# Mutating a nanobody against a cupin domain

The target was a cupin type-2 domain-containing protein, of which the sequence shown may be a single domain. The site combined a stretch of strands with neighbouring loops, offering aromatic and aliphatic side chains among several acidic ones.

Target sequence: MVKNLFSAIPAKLEQEAFNSLLEHNAVKIERIVSEGHTSPESGWYDQDLHEWVLIIQGEGHLEFEDGRIEKMKAGDHLNIPARVKHKVCWTDPNQKTIWLAVFYQD

Starting nanobody (VHH) sequence: QVQLQESGGGLVQAGGSLRLSCAASGTIRIVYGGGWYRQAPGKEREFVATIRRSGRTDYADSVKGRFTISRDNAKNTVYLQMNSLKPEDTAVYYCAVGDNPRFASRNLLQYWGQGTQVTVSS

Here is the predicted structure of the unmutated complex.
């Protein structure tokens, strides 16, 4: 059945929403919805998979452990190699930001 | 509805061994990572061990060399082999799992079991 990335988004979000779109042994595809949310303060993401991330709508900023900030808006995409520490440090509070993430391995 | 079930706890003499199991069911997957934490009466919950998707493990200093974390992806189960047990290992042991590659580090685990009691007598 055809599904739509803009559907089934709660009107109010207490935190970022993560929804699995495809789960397979070598790849996971995920929708992320943010509205002013940032990553949990408890630490950095430090995942064993590569992550290719695209913003479909909205704006979000990624911070890396070396202090680099990557500012992304609709159409922008970035590959984050496995074990590169990162977090979301800002997302636009005035709109829903929709990210598409593809986790993959070598 | 979290579906993590710990088992294998119990009473054991000092120097003995126990093997804890944590079976995940429903939509929860252990493939991205899992871990074990423990809480003794009157103390804060503390880290014991984690295992990542890659198989990389990490342990608290107090259990290194005595405890071994492992998993069986086909059974969706994480294990903790506890050898050379000491009275200070007495605690409720909690399984924790991340269902997302981002949430599999020991500081970002999403789902927690109800715990299993381990009591080590002298």
């Amino acid at each position: 059945m055809v599904k739509n990335l803009f559907s089934a988004i709660p009107a109010k979000l207490e935190q970022e929403a993560f929804n699995s779109l495809l789960e397979h042994n070598a790849v996971k595809i995920e929708r992320i919805v943010s509205e002013g949310h940032t990553s949990p303060e408890s630490g950095w993401y430090d995942q064993d998979l590569h992550e290719w991330v695209l913003i479909i709508q909205g704006e979000g900023h990624l911070e890396f452990e070396d202090g680099r900030i990557e500012k992304m808006k609709a159409g922008d995409h970035l590959n984050i190699p496995a074990r590169v520490k990162h977090k979301v440090c800002w997302t636009d509070p005035n709109q829903k930001t929709i990210w598409l993430a593809v986790f993959y391995q070598d | 509805q979290v579906q993590l079930q710990e088992s294998g706890g119990g009473l054991v003499q000092a120097g003995g061994s126990l093997r804890l199991s944590c079976a995940a069911s429903g939509t929860i997957r252990i493939v991205y990572g899992g871990g074990w934490y423990r809480q003794a009466p009157g103390k804060e919950r503390e880290f014991v061990a984690t295992i990542r998707r890659s198989g990389r493990t990490d342990y608290a200093d107090s259990v290194k060399g005595r405890f071994t974390i492992s998993r069986d992806n086909a059974k969706n189960t994480v294990y903790l082999q506890m050898n050379s047990l000491k009275p200070e290992d007495t605690a409720v042991y909690y399984c924790a799992v991340g269902d997302n590659p981002r949430f599999a580090s020991r500081n970002l685990l999403q789902y927690w079991g109800q715990g299993t009691q381990v009591t080590v007598s002298s």

Residues are numbered sequentially along each chain, not by an antibody scheme, and all mutations were in the binder. Every verdict on binding rests on the assessment of a predicted interface, so structures and outcomes alike were computed, not measured.

In the starting model, the binder's CDR1 loop met target Glu23, and CDR2 lay against the target loop around Asp48. CDR3 covered a hydrophobic patch formed by target Phe18, Tyr45, Leu49 and Phe103, with binder Arg102 forming salt bridges to target Glu30 and Glu51. Both chains began with a phenylalanine at position 103.

## The hydrophobic patch and its rim

The first design combined p.Phe103Leu and p.Leu108Ile in CDR3, and was predicted to destabilize the complex. Binder Phe103 had rested on target Phe18 and Tyr45, and binder Leu108 on the same tyrosine. The variant could not be placed reliably on the target. Both replacements were hydrophobic, so shape may have mattered, though their effects could not be separated.

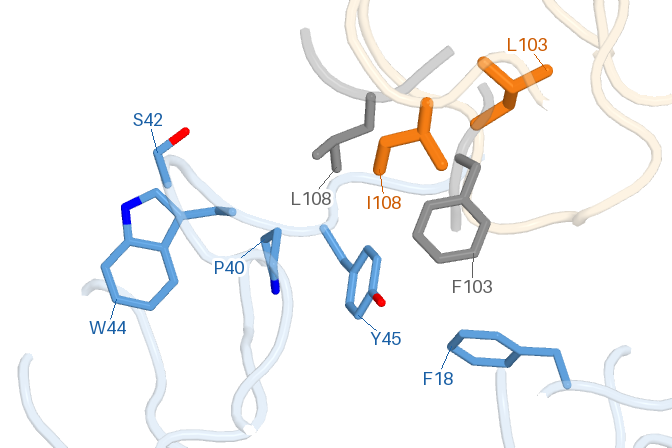
The mutations p.Phe103Leu and p.Leu108Ile near target Phe18, Pro40 and Tyr45, with old side chains in gray, new ones in orange and target residues in blue. Dashes in these pictures mark polar contacts in a single prediction; the discussion ignores those that don't recur across predictions.

In CDR1, p.Tyr32Phe came out behind the starting design in the prediction. The tyrosine had hydrogen-bonded to target Glu23 while lying against that residue, Lys28 and Leu49. With phenylalanine, no dependable binding pose emerged. Since only a hydroxyl group had been removed, the bond to the glutamate probably helped to locate this loop.

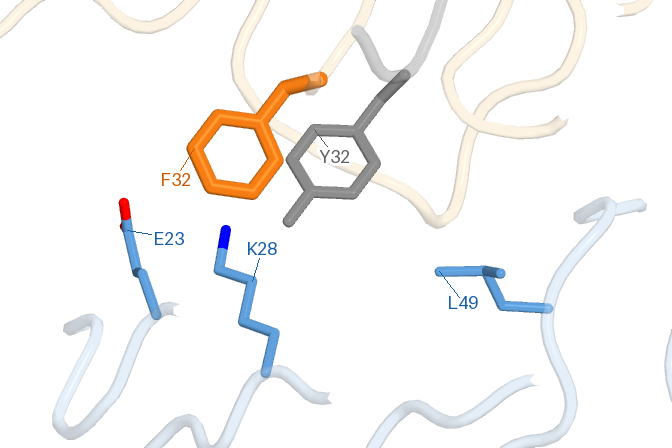
Position 32 with p.Tyr32Phe, beside target Glu23, Lys28 and Leu49.

For p.Pro101Glu with p.Phe103Glu, the predicted effect was negative. Binder Pro101 had nestled against target Lys28, Leu49 and Phe103, while the binder's own Phe103 covered target Phe18 and Tyr45. The new pose was uncertain. Burying carboxylates on a hydrophobic patch is costly, especially with acidic residues nearby, and that may explain the result.

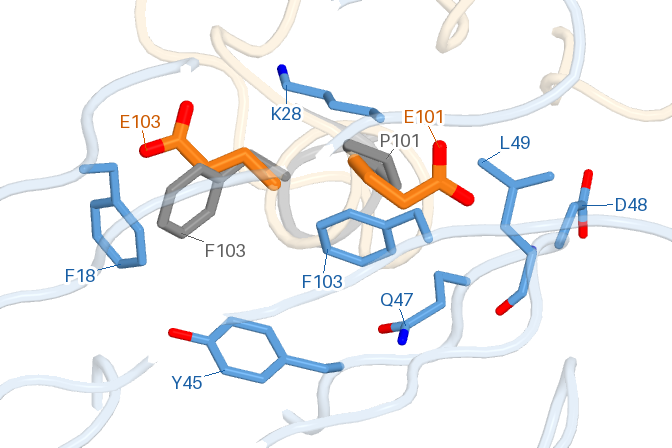
The p.Pro101Glu and p.Phe103Glu variant laid onto the earlier pose, with target Phe18, Tyr45, Leu49 and Phe103.

## CDR2 and CDR3 along the site

The pair p.Arg52Asp and p.Phe103His was predicted to stabilize the complex greatly. In CDR2, Arg52 had hydrogen-bonded to the backbone of target Asp46 but sat near the like-charged target Arg83. Aspartate formed a salt bridge with that arginine, at the price of lying close to target Asp48. Binder His103 kept a flat ring against target Phe18 but left Tyr45.

Elsewhere, binder Ile30 settled onto target Glu23 and binder Arg53 shifted toward target Asn25, away from Leu49 and Gln105, while binder Tyr32 lost touch with target Lys28. Neither mutation could take sole credit, and both were carried forward in the best design so far.

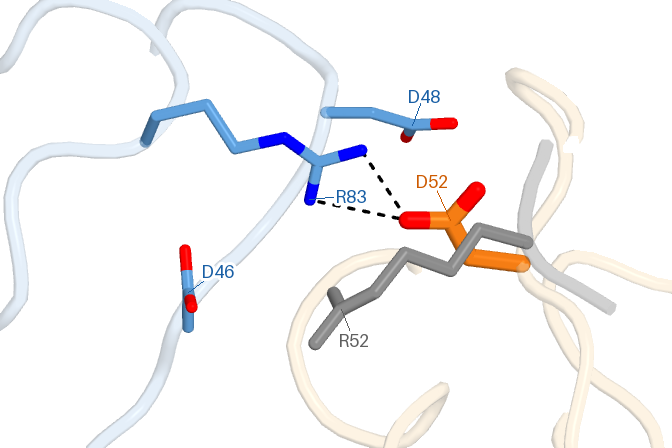
A close view of p.Arg52Asp with target Asp46, Asp48 and Arg83.

With p.Gly98Ser added in CDR3, the design came out ahead in the prediction. Neither glycine nor serine made a lasting contact with the target, yet binder Tyr32 regained target Lys28 and binder His103 reached target Tyr45. Serine allows fewer backbone conformations than glycine, so it may have steadied the loop from within. It was kept in the best design so far.

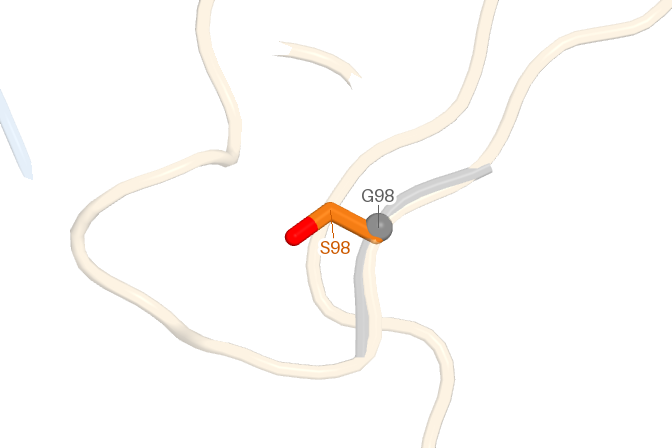
The site of p.Gly98Ser, with no target residue near enough to be drawn.

Combining p.Arg29Lys in CDR1 with p.Arg53Ser in CDR2 had a strongly negative predicted effect. Arg29 had formed a salt bridge with target Glu23, which lysine did not maintain despite its equal charge. Ser53 hydrogen-bonded to target Asp48 but gave up the arginine's packing and backbone bond at target Asn25. Binder Arg56 also lost its salt bridge to target Asp46. The reach of either replaced arginine may have been important.

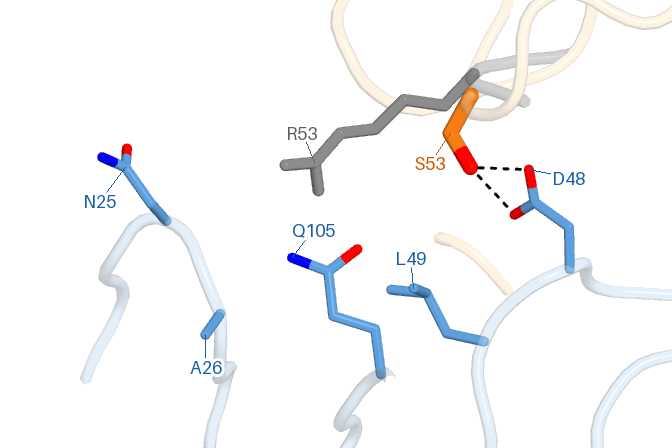
Position 53 with p.Arg53Ser, among target Asn25, Asp48 and Leu49.

The CDR3 mutation p.Asn100Ser left the prediction essentially unchanged. Serine preserved the asparagine's hydrogen bond to target Glu30, suggesting that another small polar residue could do this job. Binder His103 slipped off target Tyr45 and binder Asn107 off target Ser42, at no evident cost. Asn100 was retained.

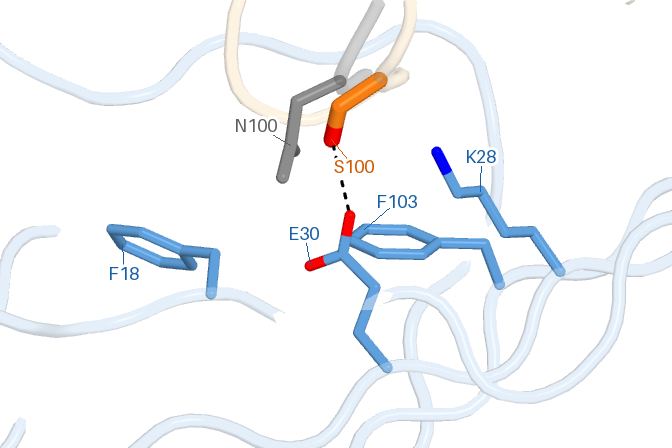
The mutation p.Asn100Ser beside target Phe18, Lys28, Glu30 and Phe103.

## Contacts around Glu23, Glu30 and Tyr45

A design with p.Tyr32Val and p.Asn100Lys fell far behind in the prediction. Binder Tyr32 and Asn100 had hydrogen-bonded to target Glu23 and Glu30, respectively. The nanobody now adopted a different pose, with Val32 against target Tyr45 and Lys100 in a salt bridge with target Asp48. These new contacts apparently could not make up for the arrangement that was lost.

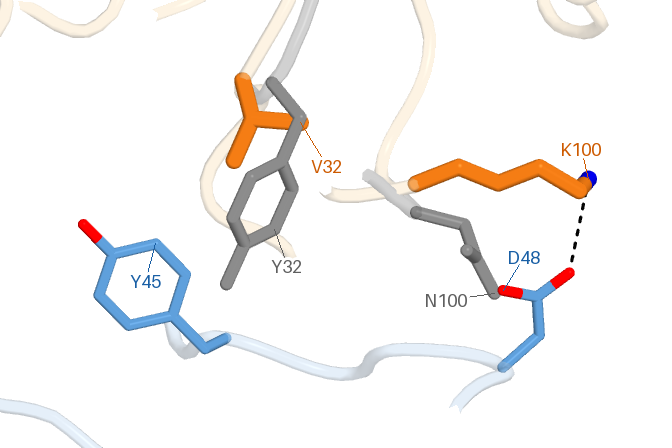
The mutations p.Tyr32Val and p.Asn100Lys near target Tyr45 and Asp48, with the old binder laid onto the new pose.

On its own, p.Arg102Tyr in CDR3 was predicted to destabilize the complex severely. The arginine had lain against target Phe18, Tyr45 and Phe103 while pairing its charge with Glu30 and Glu51. No trustworthy pose was found for the variant. Tyrosine can pack among aromatic rings but offers glutamates no positive charge, so the position seemed to need arginine's combination of length and charge.

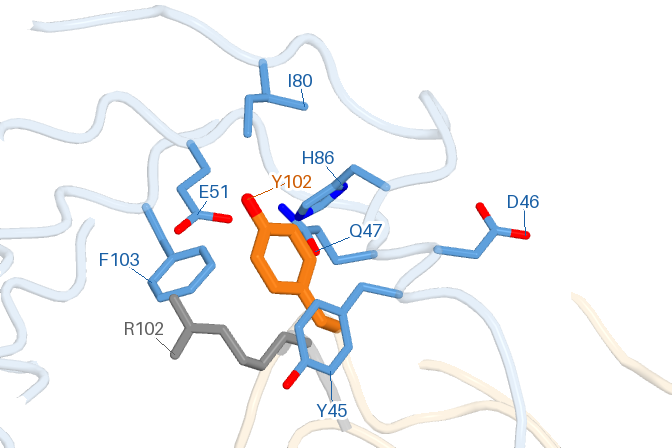
The p.Arg102Tyr variant laid onto the earlier pose, with target Tyr45, Gln47, Glu51 and Phe103.

The predicted effect of p.Arg29Asn together with p.Leu108Trp was sharply negative. Binder Arg29 had paired with target Glu23, and binder Leu108 had fitted against target Pro40 and Tyr45. The variant's placement was too uncertain to read new contacts. Loss of the charge, crowding by the large indole ring, or both could have been responsible.

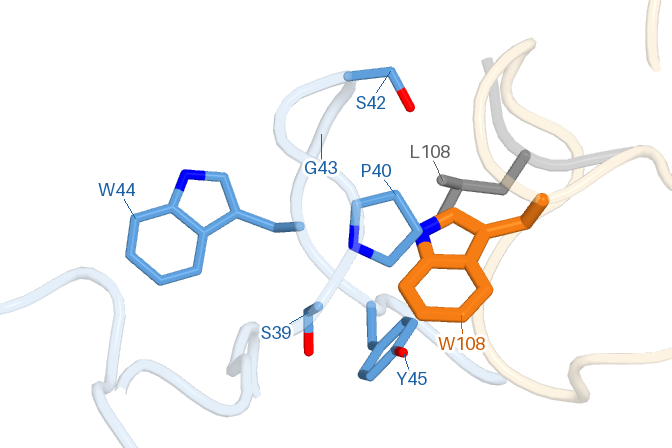
The p.Leu108Trp mutation laid onto the earlier pose, near target Pro40, Trp44 and Tyr45.

Introducing p.Arg53Lys and p.Pro101Lys put the design well behind in the prediction. Binder Arg53 had engaged target Asn25 and Asp48, and binder Pro101 had sat on target Leu49 and Phe103. Modelling did not settle on a credible complex. Lysine at 53 kept the charge but lacked arginine's broad hydrogen-bonding head, while at 101 it replaced a rigid, nonpolar ring with a flexible, charged chain. Either could have hurt.

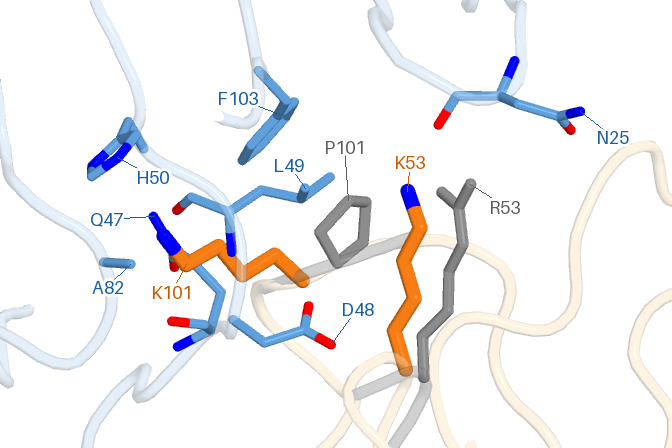
The p.Arg53Lys and p.Pro101Lys variant laid onto the earlier pose, with target Asn25, Asp48, Leu49 and Phe103.

In CDR1, p.Ile30Gly was predicted to destabilize the complex substantially. Isoleucine had leaned on target Glu23, and glycine made no persistent contact. Even a charged target residue has nonpolar carbons to pack against. Losing that packing, perhaps along with some loop rigidity, was the likely cost.

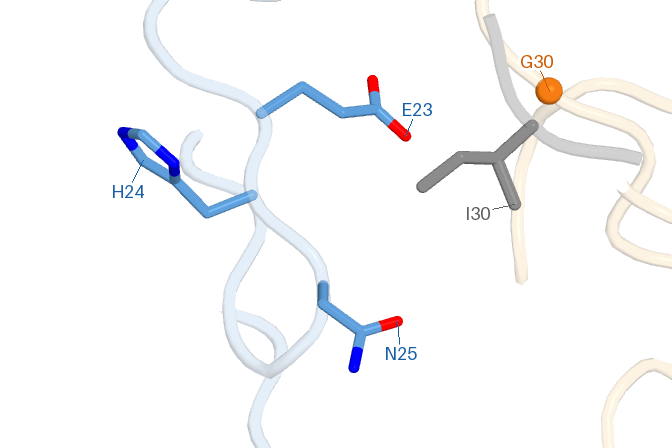
Position 30 with p.Ile30Gly, next to target Glu23, His24 and Asn25.

## The Asp48 loop and the wider interface

The CDR2 mutation p.Asp52Leu made no appreciable difference to the prediction. Leucine still touched target Asp48, shedding both the aspartate's repulsion with that residue and its salt bridge to target Arg83. Nearby, binder Arg53 and Ser54 rearranged their hydrogen bonds to target Asn25 and Asp48. The salt bridge thus appeared dispensable, perhaps because the repulsion had offset it. Asp52 stayed.

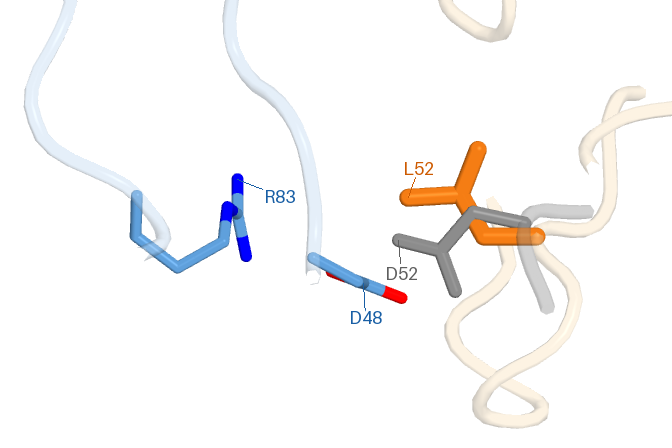
The mutation p.Asp52Leu with target Asp48 and Arg83.

For p.Asp52Arg with p.Asn100Thr, the predicted effect was about neutral. The restored arginine traded the salt bridge to target Arg83 for one to Asp48 and bonded to the backbone of Asp46. Thr100, like asparagine, hydrogen-bonded to target Glu30. Binder Arg56 gained a salt bridge to target Asp48, while binder Arg53 and Ser54 lost their backbone bonds to it and binder His103 left target Tyr45. Position 52 seemed to tolerate either charge, and neither mutation was adopted here.

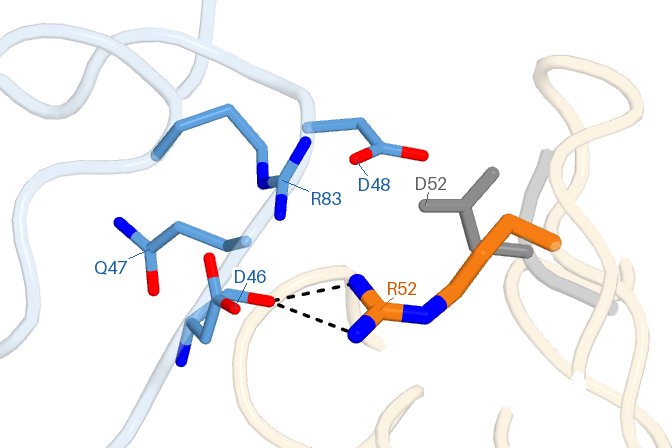
A close view of p.Asp52Arg with target Asp46, Gln47, Asp48 and Arg83.

The design carrying p.Ser54Ile and p.Pro101Leu came out far behind in the prediction. Binder Ser54 had lain against target Asp48, with hydrogen bonds to it and Arg83, and binder Pro101 against target Leu49 and Phe103. The variant had no well-defined pose. Branched bulk at 54 may have fitted poorly, or leucine may have failed to reproduce the backbone shape imposed by proline.

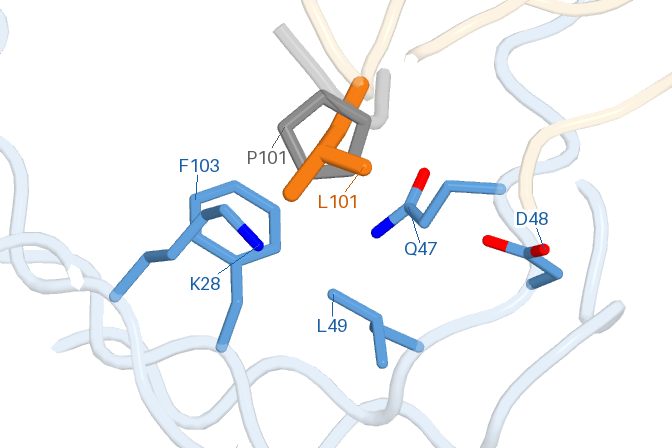
Position 101 with p.Pro101Leu, near target Lys28, Leu49 and Phe103.

Together, p.Tyr32His and p.Asp52Arg were predicted to stabilize the complex. Histidine kept the hydrogen bond to target Glu23 without the tyrosine's packing against Glu23, Lys28 and Leu49. Arg52 bonded to the backbone of target Asp46 in place of the aspartate's contacts with Asp48 and Arg83. Target Asp48 exchanged bonds to the binder's backbone for a hydrogen bond with binder Ser54 and a salt bridge with binder Arg56.

Arg52 had brought no gain alongside Thr100, which hinted that histidine helped, but no design isolated it. Both mutations entered the best design so far.

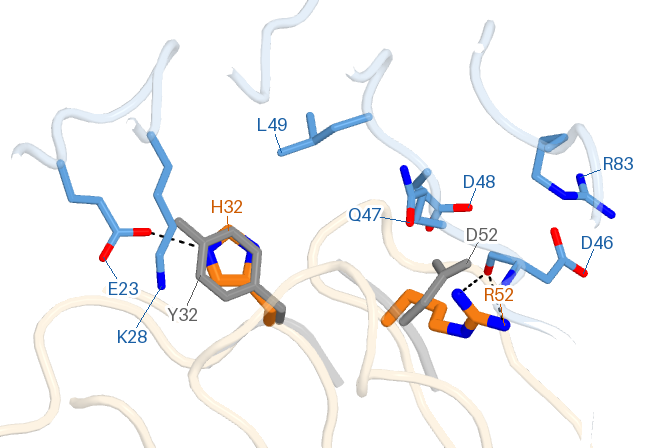
The mutations p.Tyr32His and p.Asp52Arg with target Glu23, Lys28, Asp46, Asp48 and Arg83.

A large negative effect was predicted for p.His32Thr with p.Ser54Tyr. Binder His32 had hydrogen-bonded to target Glu23 and binder Ser54 to target Asp48, and the variant could not be positioned with any certainty. Both replacements carried hydroxyls, but threonine may have been too short to reach its partner, or tyrosine too large for its place.

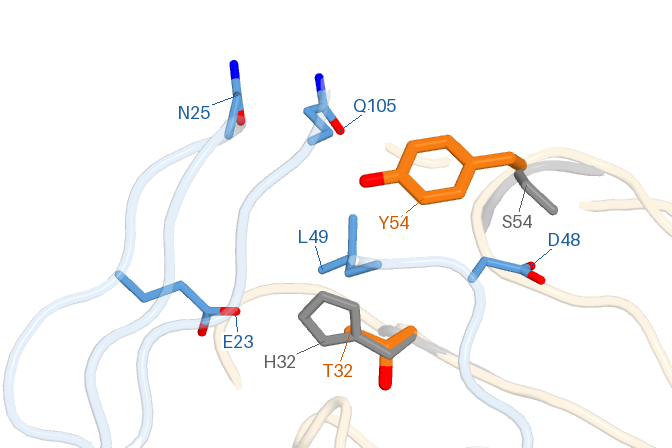
The p.His32Thr and p.Ser54Tyr variant laid onto the earlier pose, with target Glu23, Asn25, Asp48 and Leu49.

The combination of p.Arg52Gln and p.Arg102Leu was predicted to destabilize the complex markedly. The binder moved to another pose, in which Gln52 had no stable partner to replace the backbone of target Asp46. Leu102 lay on target Ala26 and Leu49, having abandoned the arginine's aromatic neighbours and its salt bridges to Glu30 and Glu51. Given the tolerance seen at 52, the loss of Arg102 was the likelier cause.

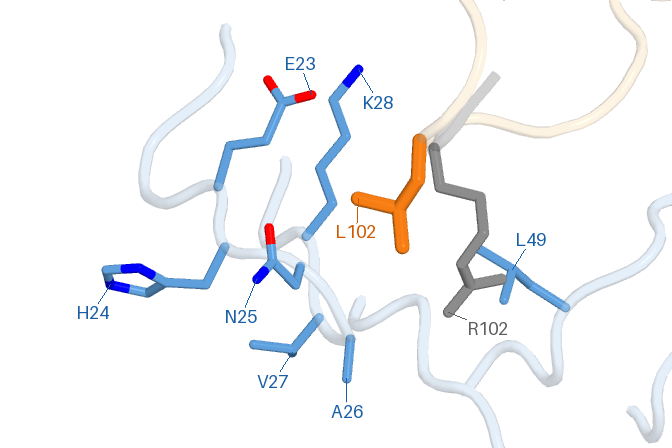
The mutation p.Arg102Leu near target Ala26, Lys28 and Leu49, with the old binder laid onto the new pose.

With p.Ser54Glu in CDR2, the design came out roughly level in the prediction. Glutamate stayed against target Asp48 but replaced the serine's hydrogen bond with a close approach of like charges. The contacts did not explain why this cost so little, though they suggested that the hydrogen bond was not essential. Ser54 was retained.

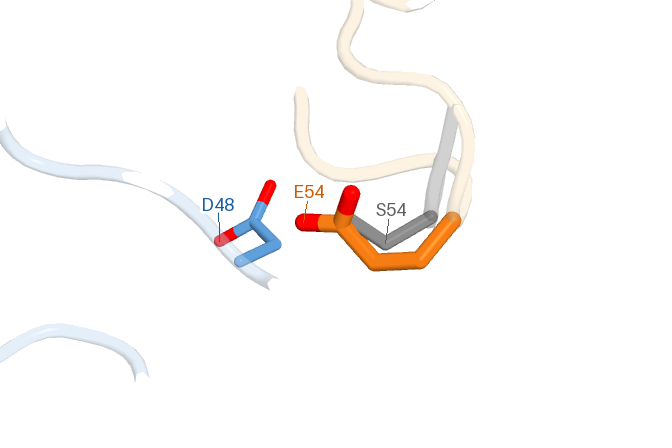
Position 54 with p.Ser54Glu, beside target Asp48.

## The interface as a whole

The best design overall carried p.Tyr32His, p.Gly98Ser and p.Phe103His, with position 52 back at its original arginine. It came out far ahead of the start in the prediction, and its interface was modelled with confidence.

Final nanobody sequence: QVQLQESGGGLVQAGGSLRLSCAASGTIRIVHGGGWYRQAPGKEREFVATIRRSGRTDYADSVKGRFTISRDNAKNTVYLQMNSLKPEDTAVYYCAVSDNPRHASRNLLQYWGQGTQVTVSS

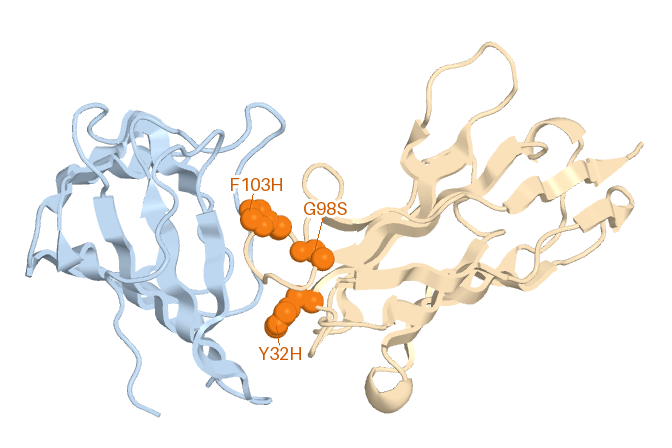
The whole final complex, with the target in pale blue, the binder in pale orange and side chains that differ from the start as orange spheres.

In CDR3, the predictions favored Arg102, lying on the target's aromatic residues and pairing with Glu30 and Glu51. Around it they favored a small polar residue at binder position 100 for target Glu30, histidine at 103 for target Phe18 and Tyr45, and serine over glycine at the noncontacting position 98. Binder Pro101 and Leu108 completed the hydrophobic packing, and every design replacing them fell behind, though always with another mutation present.

In CDR1, the predictions favored surrounding target Glu23 with binder Arg29, a packing side chain such as Ile30, and a hydrogen-bonding ring at 32. In CDR2, binder Arg53 held target Asn25 and binder Arg56 paired with target Asp46 and Asp48, while position 52 accepted varied chemistry and 54 accepted serine or glutamate.

The changes to avoid, according to the predictions, were removing the charge at binder position 102, the hydrogen-bonding group at 32 or the side chain at 30. With less certainty, they also argued against shortening the arginines at 29 and 53, placing isoleucine or tyrosine at 54, and putting new charges on the hydrophobic patch.